# Designing a minibinder for an Acinetobacter DUF4760 protein

A helical glutamine, with two methionines following it in sequence, is the landmark of this site on a DUF4760 domain-containing protein from Acinetobacter. A 79-residue minibinder approaches it with two helices and a loop. Every structure and binding effect here is a model prediction, and experiments might show something different.

Target sequence: MIGWLYAGRFQFISTIKSHSIQALMNSRLSDSYTEKFDSITKAVERLKKTQNNKDCLTEFDNLNTQEKLDLRYVLNFYEYISIGIRNNEFDEFLLKQMMRSQLINTFIYFEKYIEDIQKEQPTALINLIQLAIRWKK

Starting binder: SLAEARRAKVREIVRRGDYDESPALHALLDEVFREARAKLKAAESLPPEEKQRRRNEILGEDVFDLLSVALKELREARR

Predicted complex (target, then binder):
């Protein structure tokens, strides 16, 4: 919906520029996106208060069912962004300005969960991992 | 206008700073997104034609144009 409403403004912007702006608008103007990211932020803070946050796999197992679904949404969103960057569908630097810290922190906090997913699905989240490593530098 | 002031502010921040992540740019854009969500929610109660015009103003002038400036400045700063 949002993308076609801006057809006149997109007329003069390259496809890469338009896709990057749309990705930010579609995610950041969505109540659903905001709620899921807020849920994960609160879950991480809750887990930090209770115990040592170095045991991310154990801490993830303390997530409730909704928090686990929200985490999957967030990880899948970052994988989508990472694929778009890899394929030159997005301008990496605009997205980096808005997403760098949150993407890296999500990867670090849930690294063991991501590894566990990959035991069952070896190619899952691979672009997220590659981007997180590159953005950390 | 506020929109024009924000576009000028984005240019200032990007031209002054690094490419990786600017806390000032992030905070400004995050506030703009928060405001836009609130305005879009308020617009839901308008008649269909007025709702569409109001949504186009919010999404176009407040958000899209600002992000276009940010993208342009970030690409130019890399040259």
């Amino acid at each position: 919906m949002i993308g076609w409403l801006y057809a006149g403004r997109f007329q003069f912007i390259s496809t890469i520029k338009s896709h990057s702006i749309q990705a930010l608008m579609n995610s950041r103007l969505s109540d659903s996106y905001t709620e899921k990211f807020d849920s994960i932020t609160k879950a991480v803070e809750r887990l930090k208060k209770t115990q040592n946050n170095k045991d991310c796999l154990t801490e993830f197992d303390n997530l409730n069912t909704q928090e686990k679904l929200d985490l999957r949404y967030v990880l899948n969103f970052y994988e989508y962004i990472s694929i778009g960057i890899r394929n030159n569908e997005f301008d990496e630097f605009l997205l980096k300005q808005m997403m760098r810290s949150q993407l890296i922190n999500t990867f670090i906090y849930f690294e063991k969960y991501i590894e566990d997913i990959q035991k069952e699905q070896p190619t899952a989240l691979i672009n997220l991992i590659q981007l997180a490593i590159r953005w950390k530098k | 206008s506020l929109a024009e002031a924000r576009r000028a502010k984005v240019r200032e921040i990007v031209r002054r700073g690094d490419y990786d992540e600017s806390p000032a740019l992030h905070a400004l854009l995050d506030e703009v997104f928060r405001e836009a969500r609130a305005k879009l929610k308020a617009a839901e109660s308008l008649p269909p034609e007025e709702k569409q015009r109001r949504r186009n103003e919010i999404l176009g002038e407040d958000v899209f144009d600002l992000l276009s400036v940010a993208l342009k400045e970030l690409r130019e700063a890399r040259r």

That glutamine is the target's Gln97. Each trial makes its changes to the binder, working from and compared with the best design so far.

## Along helix 3

Q: What happens with arginine in place of Gly60 and glutamine in place of Ala70?

A: The pair is predicted to stabilize the complex greatly, and both are kept. Ala70 only grazes the target's Leu94, whereas the longer Gln70 rests against it and hydrogen-bonds to the target's Gln97. Arg60, like the glycine, makes little contact. The binder's Glu21 and His26 also gain hydrogen bonds, while its Tyr19 and Ser22 lose theirs. Gln70 is a plausible source of the gain, though it is not tested alone.

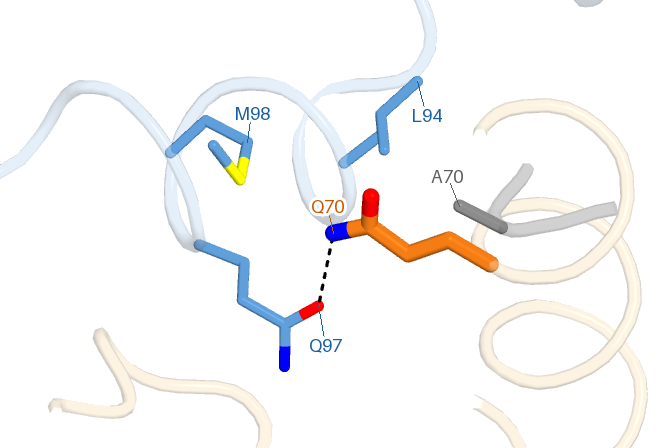
Glutamine (orange) in place of Ala70 (gray), with the target's Leu94, Gln97 and Met98 in blue. The close-ups each come from a single predicted structure, whose polar contacts are dashed; the text goes by what most predictions agree on, which may be fewer bonds.

Q: What about alanine in place of Leu25 and phenylalanine in place of Leu59?

A: These are predicted to destabilize the complex severely, leaving no reliable bound arrangement. Leu25 normally lies against the target's Gln97, and Leu59 against its Trp4 and Met25. Shrinking one may leave a gap, and enlarging the other may cause crowding.

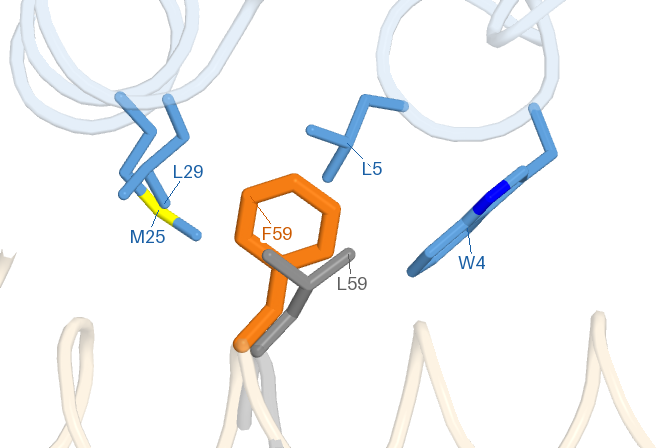
Phenylalanine in place of Leu59, overlaid on the earlier pose, with the target's Trp4, Met25 and Leu29.

Q: How does the binder fare with glutamate in place of Leu67 and serine in place of Leu74?

A: A large destabilization is predicted, and the binder's placement becomes uncertain. Leu67 covers the target's Ile21, Leu24 and Met25, while Leu74 meets its Leu94 and Gln97. Polar side chains probably make poor partners for these largely oily surfaces.

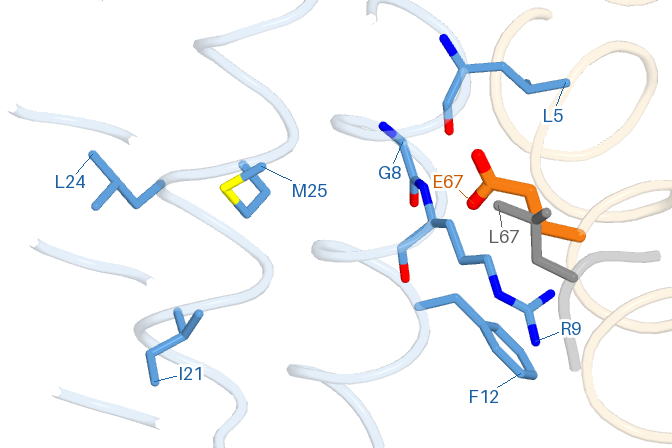
Glutamate in place of Leu67, near the target's Ile21, Leu24 and Met25.

Q: And phenylalanine in place of Leu40, tyrosine in place of Leu71 and leucine in place of Arg78?

A: The trio is predicted to destabilize the complex sharply, with no trustworthy structure to inspect. Leu40 has no consistent target partner here, but Leu71 nestles among the target's Lys17, Ile21, Asp91 and Leu94, where a ring may not fit. Leucine also cannot reproduce Arg78's salt bridge to the target's Asp91.

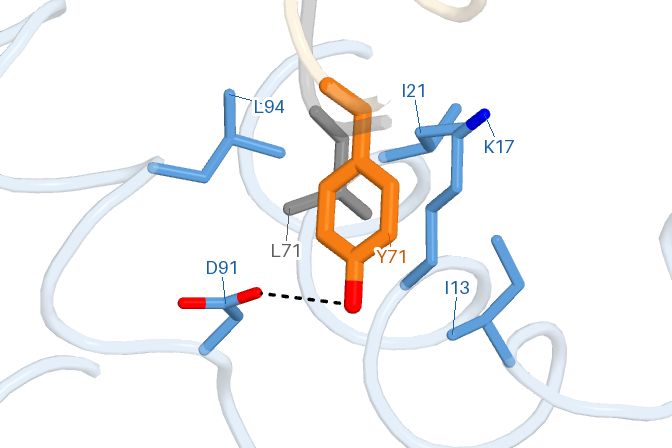
Tyrosine in place of Leu71, near the target's Lys17, Ile21, Asp91 and Leu94.

## Around the target's Gln97 and Met98

Q: What follows from serine in place of Gly17, valine in place of Leu29 and arginine in place of Leu59?

A: Together they are predicted to stabilize the complex, and all three carry forward. Ser17 brushes the target's Gln97, and Val29 keeps the leucine's contact with the target's Met98. Arg59 trades the target's Trp4 for its Leu29 while staying on Met25, presumably using the hydrocarbon stretch of its side chain. No single change can take the credit.

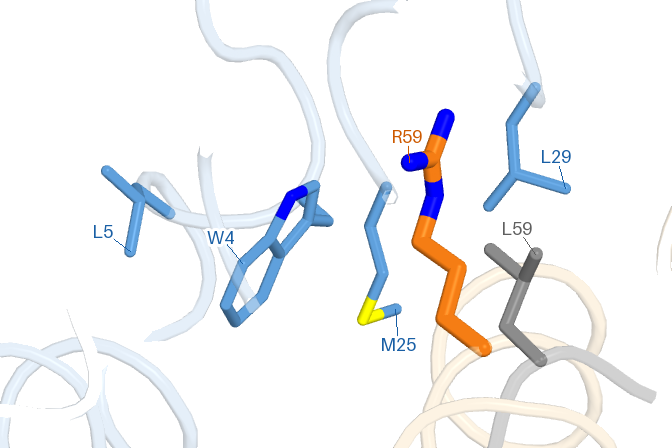
Arginine in place of Leu59, with the target's Trp4, Met25 and Leu29.

Q: What do serine in place of Val14 and asparagine in place of His26 do?

A: They are predicted to destabilize the complex. His26 hydrogen-bonds to the backbone of the target's Gln97 and leans on its Met98, while Asn26 only skims both. Position 14 has little contact either way, so asparagine's shorter reach is the likelier cause.

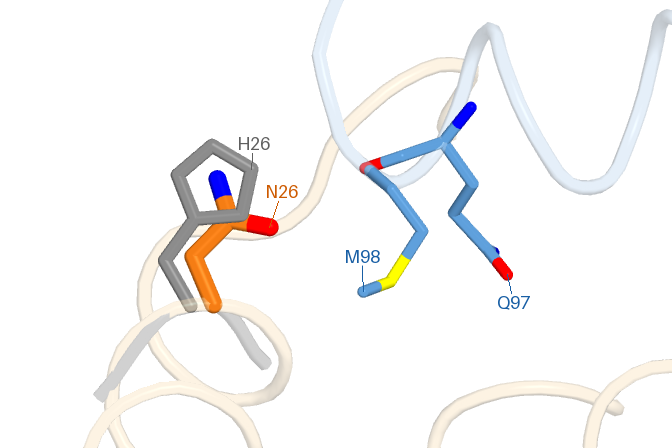
Asparagine in place of His26, beside the target's Gln97 and Met98.

Q: How about glutamate in place of Leu25 and alanine in place of Leu40?

A: The prediction is a strongly destabilized complex, without a dependable binding mode. Leu25 now touches the target's Gln97 and Met98, and Leu40 reaches the target's Leu29. A charge at one position and a stub at the other probably sacrifice nonpolar contact at both.

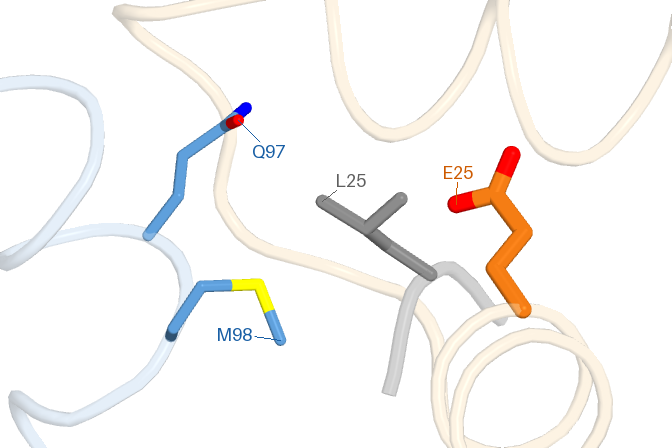
Glutamate in place of Leu25, overlaid on the earlier pose, with the target's Gln97 and Met98.

## Helix 3 and the loop

Q: What comes of leucine in place of Phe64 and arginine in place of Leu74?

A: This pair is predicted to destabilize the complex heavily, and the binder cannot be placed with confidence. Phe64 sits against the target's Ile21 and Met25, which leucine may cover less well. Arginine brings a charge to where Leu74 meets the target's Leu94.

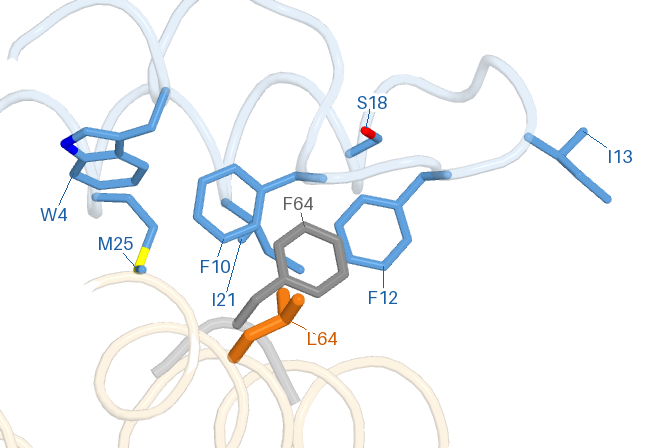
Leucine in place of Phe64, near the target's Phe12, Ile21 and Met25.

Q: What is the effect of lysine in place of Glu21 and isoleucine in place of Gln52?

A: They are predicted to destabilize the complex greatly. Glu21 lies against the target's Gln97, Arg100 and Ser101, hydrogen-bonding to the serine's backbone and side chain. Lys21 holds none of these contacts, and position 52 stays off the target throughout. Charge reversal is the likely cause, since lysine cannot accept those hydrogen bonds and would repel Arg100.

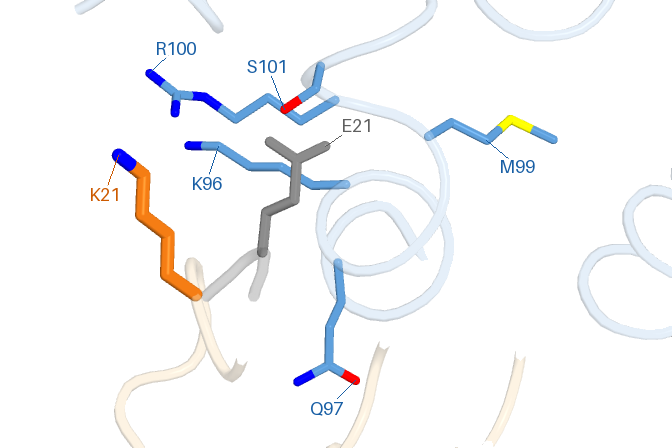
Lysine in place of Glu21, near the target's Gln97, Arg100 and Ser101.

Q: And glutamine in place of Lys41 with isoleucine in place of Arg59?

A: Again a large destabilization is predicted, with the bound arrangement in doubt. Lys41 has no regular target contact, whereas Arg59 lies across the target's Met25 and Leu29. Isoleucine, branched close to the backbone, may fit this helical position poorly, but the contacts do not settle the cause.

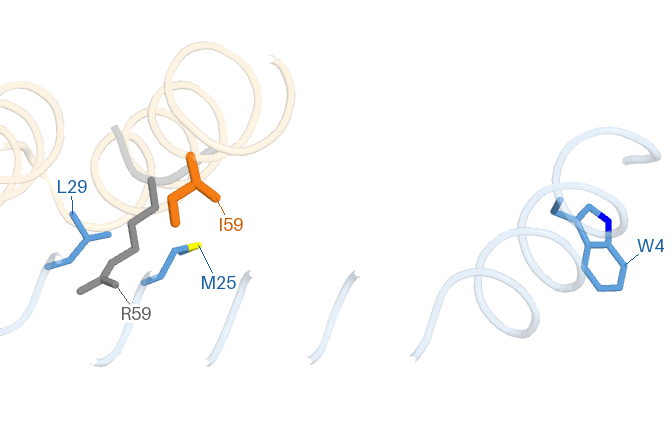
Isoleucine in place of Arg59, with the target's Trp4, Met25 and Leu29.

## Around the target's Arg28 and Leu29

Q: What happens with tryptophan in place of Arg37 and leucine in place of Asn56?

A: The changes are predicted to destabilize the complex. Arg37 hydrogen-bonds to the backbone of the target's Arg28 and touches its Leu29 and Thr34. Trp37 keeps Leu29 and finds a hydrogen bond to the target's Asp31, but loses the others, apparently a poor exchange. Neither residue at position 56 engages the target consistently.

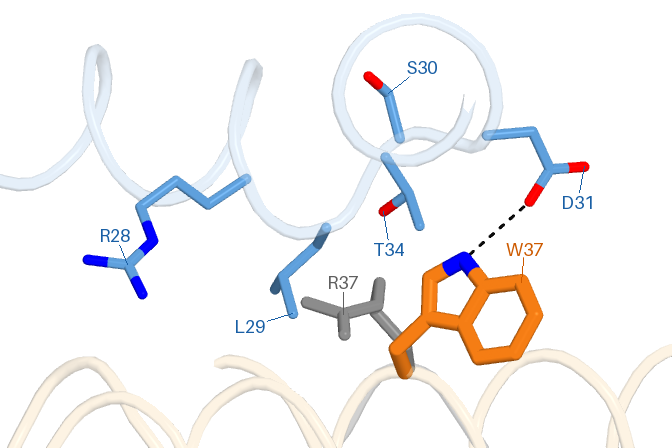
Tryptophan in place of Arg37, near the target's Arg28, Leu29, Asp31 and Thr34.

Q: What about tryptophan in place of Phe33 and arginine in place of Leu74?

A: Severe destabilization is predicted, and no convincing complex emerges. Phe33 fits among the target's Leu24, Met25, Arg28 and Leu29, where a larger ring could clash. However, Arg74 also appears in an earlier destabilized variant, so tryptophan may not be to blame.

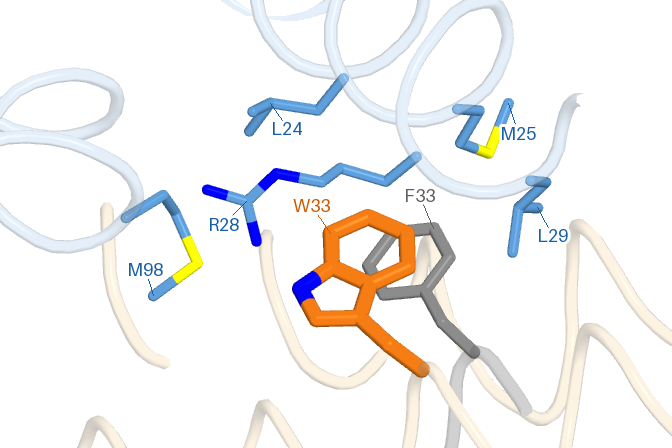
Tryptophan in place of Phe33, among the target's Leu24, Met25, Arg28 and Leu29.

Q: How do isoleucine in place of Arg37, methionine in place of Phe64 and glutamate in place of Leu67 fare?

A: They are predicted to destabilize the complex drastically, leaving its geometry unresolved. Isoleucine's side chain cannot make Arg37's hydrogen bond, and methionine removes the ring beside the target's Ile21 and Met25. Glu67 again puts a charge where leucine meets the target's Ile21 and Leu24.

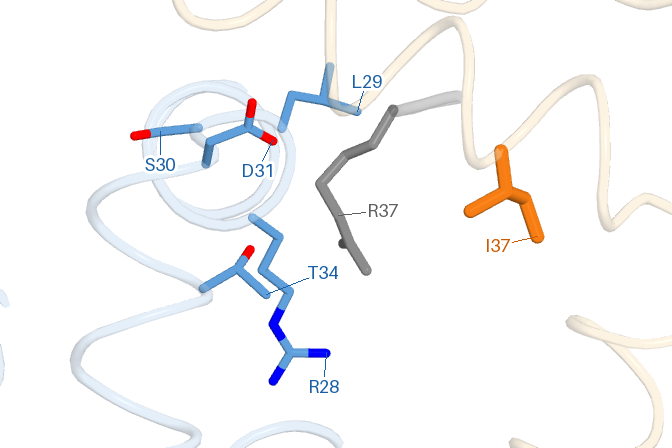
Isoleucine in place of Arg37, overlaid on the earlier pose, with the target's Arg28, Leu29 and Thr34.

## The Met25 patch and the polar edges

Q: What do leucine in place of Asn56 and methionine in place of Phe64 do?

A: They are predicted to leave the stability of the complex about unchanged, and are not kept. Met64 retains the target's Met25 but loses its Ile21, and Leu56 stays clear of the target. Both seem tolerated, which shifts suspicion to the changes that accompany them in earlier trials.

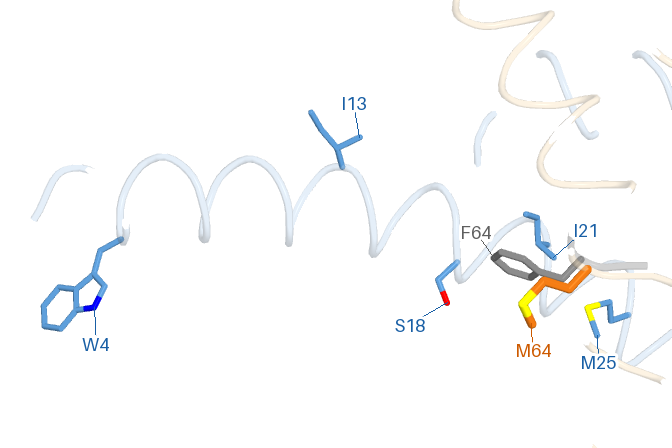
Methionine in place of Phe64, near the target's Ile21 and Met25.

Q: What follows from leucine in place of Arg59 and lysine in place of Arg75?

A: This combination is predicted to stabilize the complex, and both changes are kept. The restored Leu59 gives up the target's Leu29, keeps its Met25 and now reaches its Phe12 and Ile13. Lys75 only grazes the target's Asp91, losing the arginine's salt bridge. The new nonpolar contacts may outweigh that loss, although neither change is isolated.

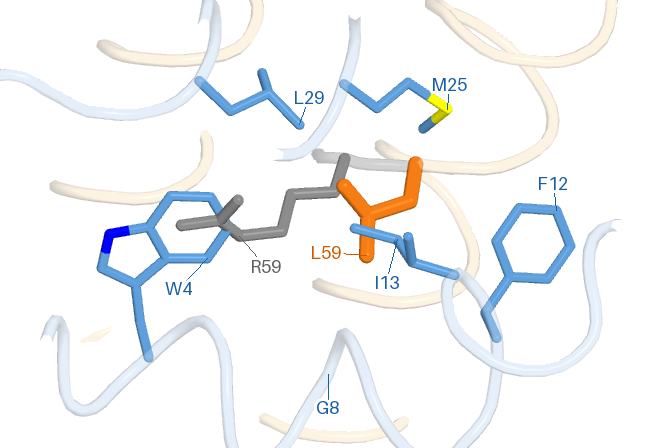
Leucine in place of Arg59, with the target's Phe12, Ile13, Met25 and Leu29.

Q: And arginine in place of Asp20 with asparagine in place of Glu21?

A: The pair is predicted to destabilize the complex greatly, with no credible docked structure. Asp20 hydrogen-bonds to the target's Gln97 through its own backbone, and the shorter Asn21 may not reach the target's Ser101. The loop also loses negative charge near the target's Lys96 and Arg100, a probable penalty.

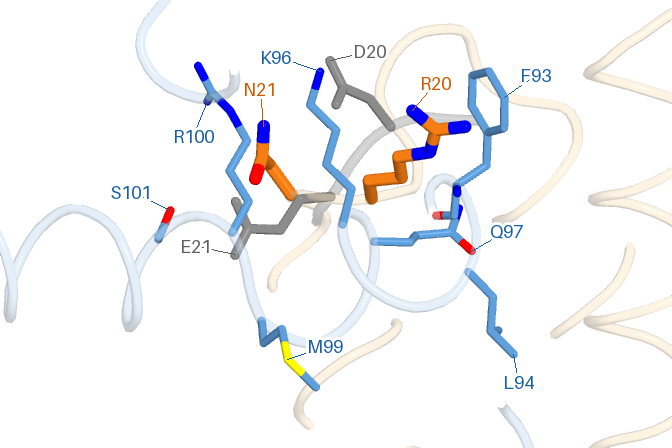
Arginine in place of Asp20 and asparagine in place of Glu21, overlaid on the earlier pose, with the target's Lys96, Gln97, Arg100 and Ser101.

## The whole interface

The best design overall differs from the start by Ser17, Val29, Arg60, Gln70 and Lys75, with position 59 back at leucine. It is predicted to form a far more stable complex, and its interface is modelled with confidence.

Final binder: SLAEARRAKVREIVRRSDYDESPALHALVDEVFREARAKLKAAESLPPEEKQRRRNEILREDVFDLLSVQLKELKEARR

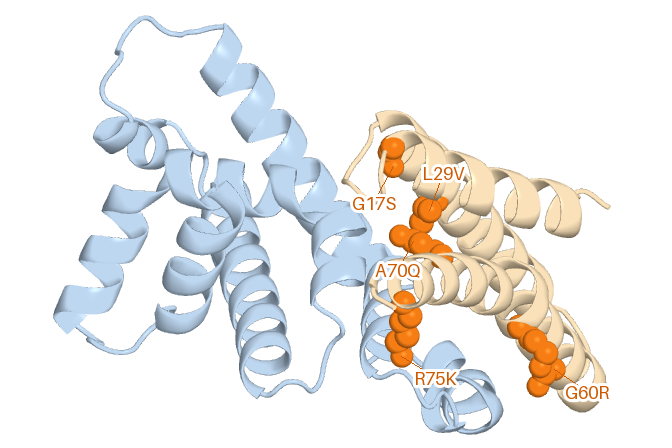
The final complex, with the target pale blue, the binder pale orange and side chains that differ from the start as orange spheres.

## What this target wants

The predictions favor nonpolar coverage of two target patches. The binder's Phe33, Leu59, Phe64 and Leu67 cover the area around the target's Ile21 and Met25, with methionine apparently acceptable at position 64. The binder's Leu25, Val29, Leu71 and Leu74 cover the area around the target's Leu94, Gln97 and Met98.

They also favor polar side chains with enough reach: the binder's Glu21 for the target's Ser101, His26 and Gln70 for its Gln97, Arg37 for its Arg28 backbone, and Arg78 for its Asp91.

Because the changes come in groups, the cautions are inferences. The predictions argue against charged or small residues at binder positions 25 and 74, a charge at 67 and loss of the acid at 21. Larger rings at 33 and 71 are suspect, as are phenylalanine and isoleucine at 59.